User: The target is a globin from Sphingomonadales.

Target sequence: MKTTENALAAILEESLYAVSANDEDITPRFFERFFALHPGQRANFFHPNITCGAMVNEILQSLLGLATQESWVPTSIQSLVIAHRSYGDIPLALYDEALDLLVETLALAAGERWTTQYDAAWRTQCAELKIMIARAH

Starting minibinder: SRLDRLREILRELRRNLGNKKEAKKLAREAVEEIEEAGIDEEEFEELLSEFDPAVATLIQTKIRRAAR

Co-folded model of the target and the binder:
Amino acid sequence: MKTTENALAAILEESLYAVSANDEDITPRFFERFFALHPGQRANFFHPNITCGAMVNEILQSLLGLATQESWVPTSIQSLVIAHRSYGDIPLALYDEALDLLVETLALAAGERWTTQYDAAWRTQCAELKIMIARAH
Amino acid sequence: SRLDRLREILRELRRNLGNKKEAKKLAREAVEEIEEAGIDEEEFEELLSEFDPAVATLIQTKIRRAAR
Repeated sequence: MKTTENALAAILEESLYAVSANDEDITPRFFERFFALHPGQRANFFHPNITCGAMVNEILQSLLGLATQESWVPTSIQSLVIAHRSYGDIPLALYDEALDLLVETLALAAGERWTTQYDAAWRTQCAELKIMIARAH
Repeated sequence: SRLDRLREILRELRRNLGNKKEAKKLAREAVEEIEEAGIDEEEFEELLSEFDPAVATLIQTKIRRAAR
């Protein structure tokens, strides 16, 4: 358990070095693609470039925290879901799509540095987060 | 300002993310500064905002581990 999860966390971290190699901000890429798919969601994200980077960081932190079984993650996810309820009822499928899109955005930013091992690790961790969000929804 | 010392530590940590030994040392220094200056979560998030999310996540992870 501990050894397997430490290996998963190490892979996730390694991939973030690959993502950050060109100092490219993934936040505009993610939201440009997200709003292309869901244009009605723009109204829910004030000043996307100012506050949305913190949101992306928070999700990435939660994914890494799940990989290392950090105790703060379940509470953080509950708070996230509660906060987004104030924007109206956000369907569960939209959370799932956003997480899949985030992984795709990481892969695009890393480019040729992105490996199938990185991809599998992120998708494994996202599957766990999707379950956790569904329970808090 | 009160945040200036931590801001410089975080910039040094960014520059040294590829140097495991130095990054660990800087992460411990960041923990000490957070405690000594009484830096809260909001202030820390503000300091992290100058980095892209992938970098901010790496920095924050190293600091969280050093705080254990």

Reply: All structures and outcomes here are computed, with each swap's effect inferred from a predicted interface rather than measured.

User: What if the binder takes glutamate 45 to tyrosine, proline 53 to histidine, glutamine 60 to tyrosine and arginine 65 to tyrosine?

Reply: Glu45 grazes target Ala54, while Pro53 rests on target Ile26, Gly53, Val56 and Asn57. Gln60 meets target Asn57 and Gln61, and Arg65 pairs with target Glu13. The variant is predicted to be strongly deleterious. It has no reliable placement, and no single swap can be blamed. The starting design remains the template.

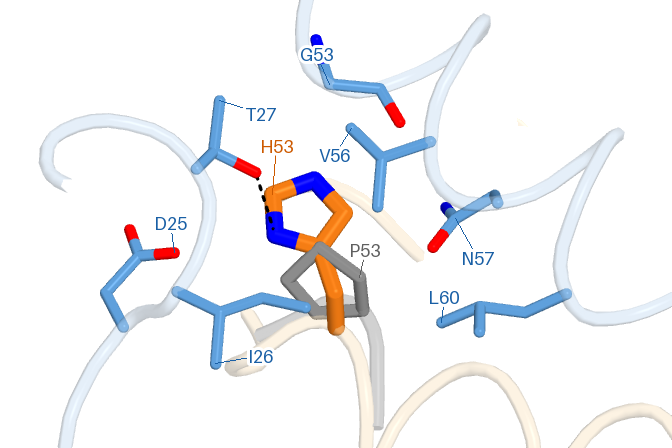
Proline 53 to histidine near target Ile26 and Val56, with the old side chain gray, the new orange and target residues blue. Only one of the repeated predictions is pictured each time, with dashes for its possible hydrogen bonds; only those that persist from model to model count as bonds in the text.

User: And leucine 17 to methionine, threonine 57 to serine, leucine 58 to arginine and arginine 68 to histidine?

Reply: Both leucines touch target Tyr17, Thr57 and Leu58 share target Leu16, and Arg68 pairs with target Glu70. The modelled interface deteriorates sharply. Docking becomes uncertain, perhaps partly because Arg58 brings charge into nonpolar packing.

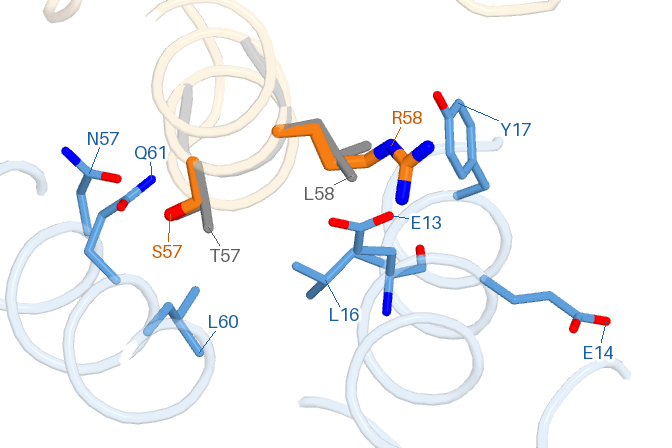
Threonine 57 to serine and leucine 58 to arginine, overlaid on the template's pose near target Leu16 and Tyr17.

User: What about glycine 18 to arginine with aspartate 52 to glutamate?

Reply: Both sit in loops, Gly18 brushing target Tyr17 and Asp52 lying by target Asp23 and Asp25. The pair is predicted to be beneficial, and this variant becomes the template. Arg18 lies against target Tyr17 and hydrogen-bonds to its backbone, while Glu52 still faces a like charge. The arginine's contacts may explain the gain, though neither swap is isolated.

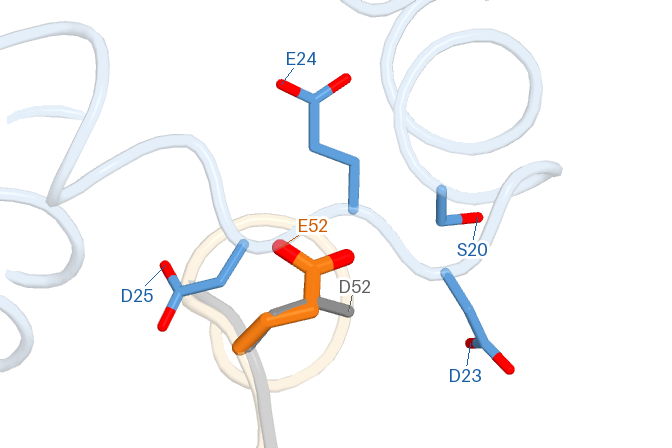
Aspartate 52 to glutamate beside target Asp23 and Asp25.

User: Arginine 18 to tryptophan with threonine 57 to serine?

Reply: Arg18 holds target Tyr17, and Thr57, in helix 4, contacts target Leu16, Asn57, Leu60 and Gln61. These swaps are predicted to diminish binding. Trp18 keeps the packing without the hydrogen bond. Ser57 keeps its hydrogen bonds but, lacking threonine's methyl group, packs only against target Leu60. Either loss could matter.

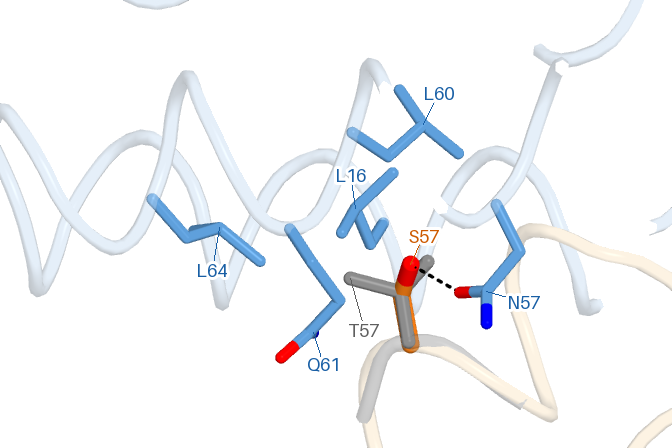
Threonine 57 to serine among target Leu16, Asn57, Leu60 and Gln61.

User: How about arginine 18 to phenylalanine alone?

Reply: Arg18 touches target Tyr17 and bonds to its backbone. Predicted binding diminishes greatly. Phe18 still touches that tyrosine, but its ring cannot donate the hydrogen bond, suggesting that aromatic packing is a poor substitute for a flexible, polar side chain here.

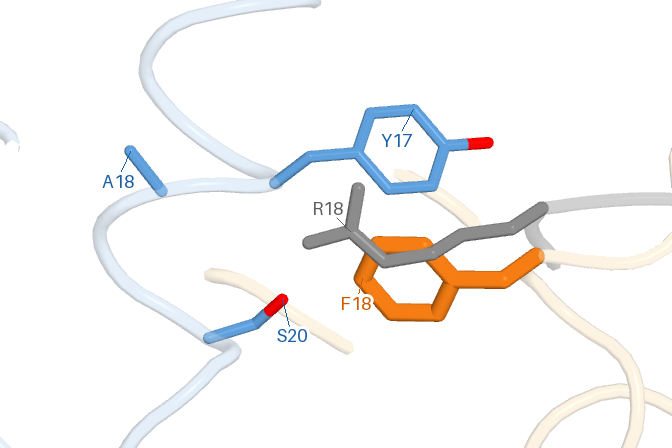
Arginine 18 to phenylalanine beside target Tyr17.

User: What of glutamate 52 to tyrosine, leucine 58 to tyrosine, arginine 64 to leucine and arginine 68 to tyrosine?

Reply: Glu52 touches target Asp25, and Leu58 target Glu13, Leu16 and Tyr17. The arginines reach target Gln61, Trp72 and Glu70. The set is predicted to be highly deleterious. No dependable complex emerges, possibly reflecting crowding at 58 and loss of the salt bridge at 68.

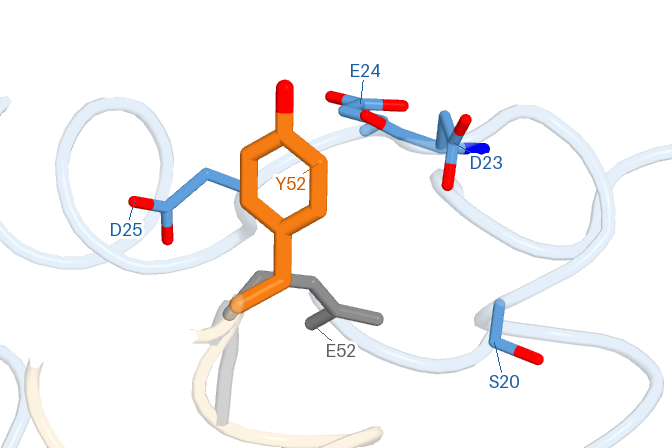
Glutamate 52 to tyrosine, overlaid on the template's pose near target Asp23 and Asp25.

User: And proline 53 to tyrosine by itself?

Reply: Pro53, at the start of helix 4, sits against target Gly53, Val56 and Asn57. The modelled interface deteriorates severely. The binder finds no convincing position, probably because a large ring cannot fit so near the target helix.

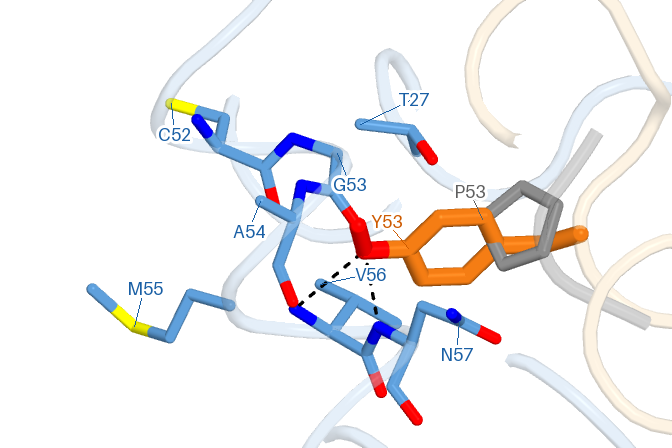
Proline 53 to tyrosine by target Gly53, Val56 and Asn57.

User: Arginine 14 to glutamate, glutamate 52 to methionine, leucine 58 to tyrosine and arginine 68 to glutamine?

Reply: The arginines form salt bridges with target Asp23 and Glu70, Glu52 meets target Asp25, and Leu58 covers target Leu16 and Tyr17. This combination is predicted to diminish binding sharply. Its placement is unresolved. Removing positive charges opposite acidic residues may contribute, as may bulk at 58.

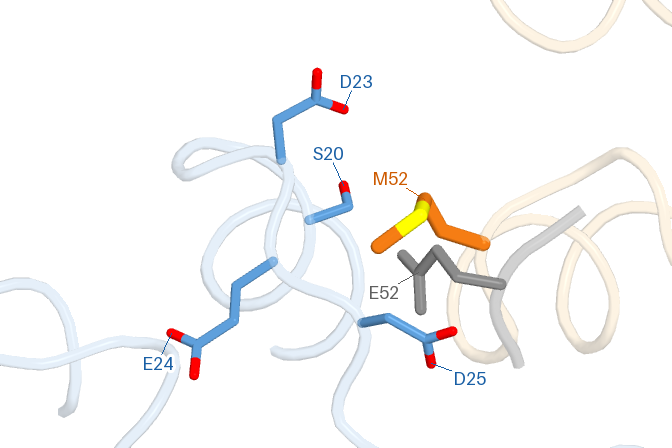
Glutamate 52 to methionine near target Asp23 and Asp25.

User: What happens with alanine 54 to glutamine and arginine 64 to lysine?

Reply: Ala54 touches target Val19, while Arg64 bonds to target Gln61 and leans on Trp72. The variant is predicted to be strongly deleterious. Yet Gln54 adds contacts with target Ser20, Ile26 and the Glu24 backbone, and Lys64 keeps its bond while losing the tryptophan. These contacts don't readily explain so large a drop.

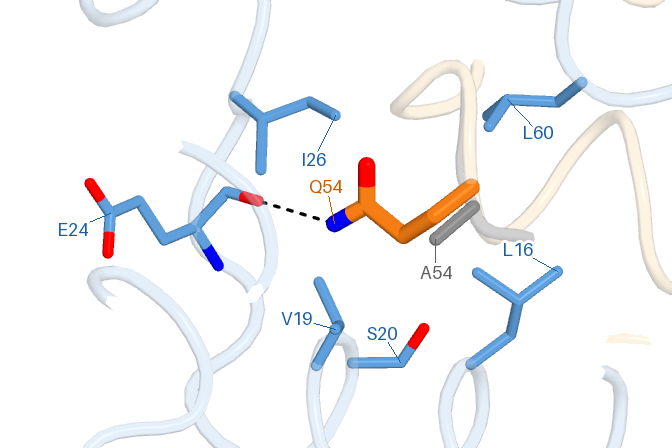
Alanine 54 to glutamine among target Val19, Ser20, Glu24 and Ile26.

User: And alanine 56 to leucine with arginine 64 to histidine?

Reply: Ala56 skims target Asn57 and Gln61, and Arg64 engages target Gln61 and Trp72. The modelled interface deteriorates. His64 has no lasting partner, and Leu56 meets target Asn57 while binder Pro53 and Thr57 lose interactions with it. The leucine may be nudging its neighbours away.

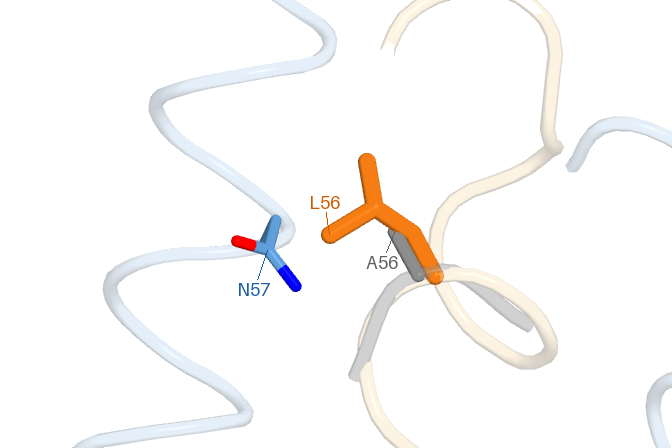
Alanine 56 to leucine beside target Asn57.

User: Threonine 57 to aspartate with arginine 64 to tryptophan?

Reply: Thr57 nestles against target Leu16 and Leu60 and bonds to Asn57, while Arg64 reaches target Gln61 and Trp72. Predicted binding diminishes steeply, leaving no trustworthy arrangement. Burying a carboxylate beside leucines is a plausible cost, though the tryptophan could contribute.

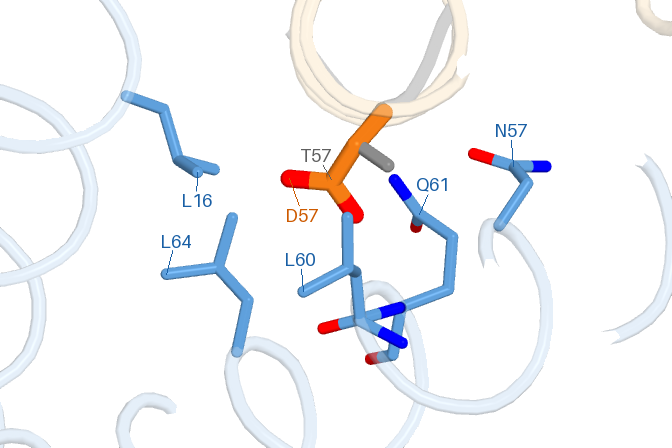
Threonine 57 to aspartate near target Leu16, Asn57 and Leu60.

User: How about arginine 18 to tyrosine, lysine 62 to proline, arginine 64 to leucine and arginine 68 to tyrosine?

Reply: Arg18 and Lys62 bond to target Tyr17, Arg64 to target Gln61, and Arg68 pairs with target Glu70. Together the swaps are predicted to be severely deleterious. No clear binding mode remains. Proline may disrupt helix 4, compounding the removal of polar partners.

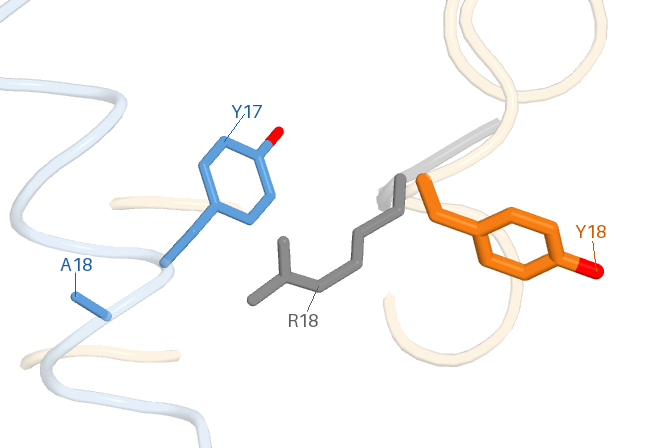
Arginine 18 to tyrosine, overlaid on the template's pose by target Tyr17.

User: What does proline 53 to alanine do?

Reply: Pro53 contacts target Gly53, Val56 and Asn57. The swap is predicted to boost binding and joins the template. Ala53 settles against target Ile26 and Val56, although binder Arg14 loses its salt bridge to target Asp23. A small side chain probably suits this tight spot, consistent with the histidine and tyrosine variants.

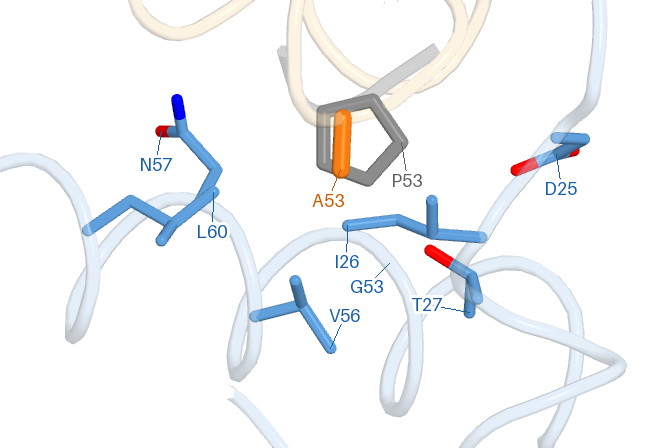
Proline 53 to alanine near target Ile26 and Val56.

User: And leucine 47 to alanine?

Reply: Leu47, in helix 3, has no persistent contact with the target. The modelled interface deteriorates drastically, and the binder cannot be placed reliably. Direct contacts offer no explanation, but the leucine may support the binder's own fold.

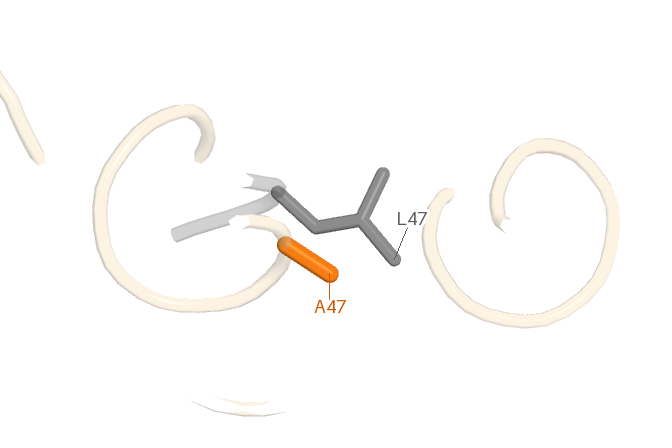
Leucine 47 to alanine, overlaid on the template's pose, with no target residue close enough to draw.

User: Glutamate 52 to aspartate, alanine 54 to valine, valine 55 to histidine and lysine 62 to arginine?

Reply: Glu52 and Ala54 touch target Asp25 and Val19 respectively, while Val55 and Lys62 only graze target Ser20 and Tyr17. The modelled interface improves, making this the template. Val54 spans target Leu16, Val19, Ser20 and Ile26, His55 rests on target Ser20, and Arg62 bonds to target Tyr17. Asp52 keeps its contact and Arg14 regains its salt bridge, though some neighbouring packing is lost. Valine may fill the largely nonpolar patch better, but the credit belongs to the set.

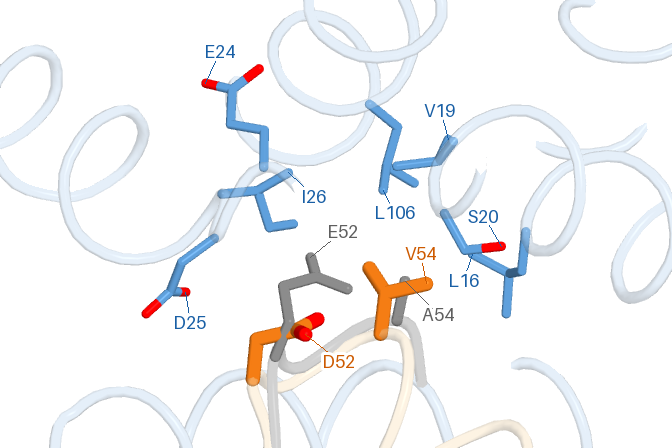
Alanine 54 to valine and glutamate 52 to aspartate near target Leu16, Val19, Asp25 and Ile26.

User: What about arginine 62 to histidine with arginine 64 to leucine?

Reply: Arg62 bonds to target Tyr17, and Arg64 contacts target Gln61 and Trp72. The pair is predicted to be neutral, so the template stays. His62 preserves the hydrogen bond and Leu64 lies against target Gln61, suggesting that neither arginine is essential.

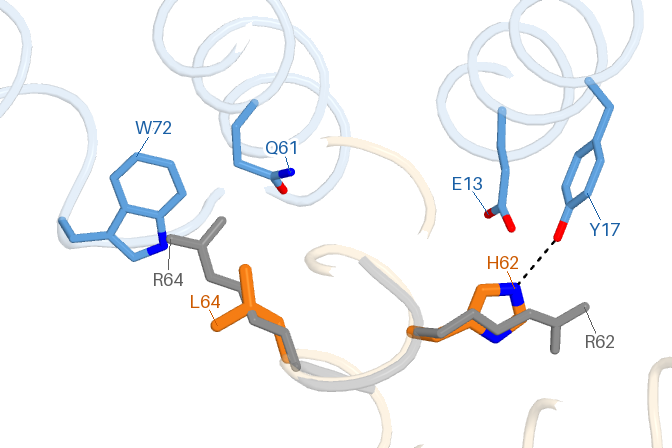
Arginine 62 to histidine and arginine 64 to leucine near target Tyr17, Gln61 and Trp72.

User: Which design comes out best overall?

Reply: The template carrying Arg18, Ala53, Val54, His55 and Arg62, with position 52 back to aspartate. Its interface is confidently modelled and predicted to be far better than the starting one.

Its sequence: SRLDRLREILRELRRNLRNKKEAKKLAREAVEEIEEAGIDEEEFEELLSEFDAVHATLIQTRIRRAAR

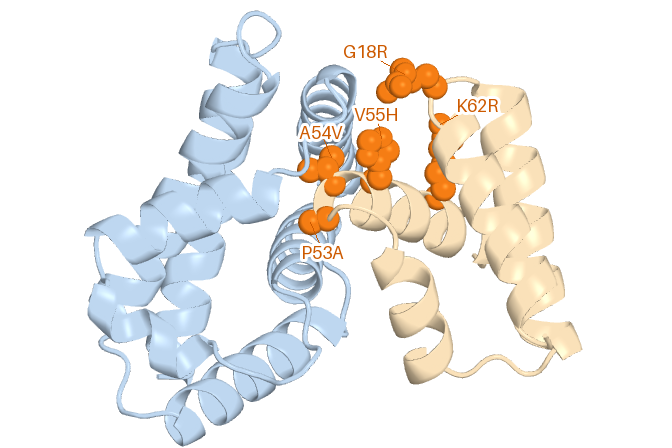
The final complex, target pale blue and binder pale orange, with side chains that differ from the start as orange spheres.

User: What does this target want from a binder?

Reply: The predictions favor a closely fitting helix 4, with a small residue at 53, a compact nonpolar one at 54, threonine at 57 and leucine at 58. These cover target Leu16, Tyr17, Val19, Ile26, Val56 and Leu60. Around them, the favored design sets Arg18 and a hydrogen-bonding residue at 62 against target Tyr17, His55 against target Ser20, and polar Gln60 and Thr61 against target Asn57 and Gln61. Arginines 14, 65 and 68 complement target Asp23, Glu13 and Glu70.

The predictions disfavor aromatic rings at binder positions 18 and 53, and trimming Leu47. Charge at 57 or 58, bulk at 58, glutamine at 54 and proline at 62 also look unfavorable, though that evidence comes only from combined swaps.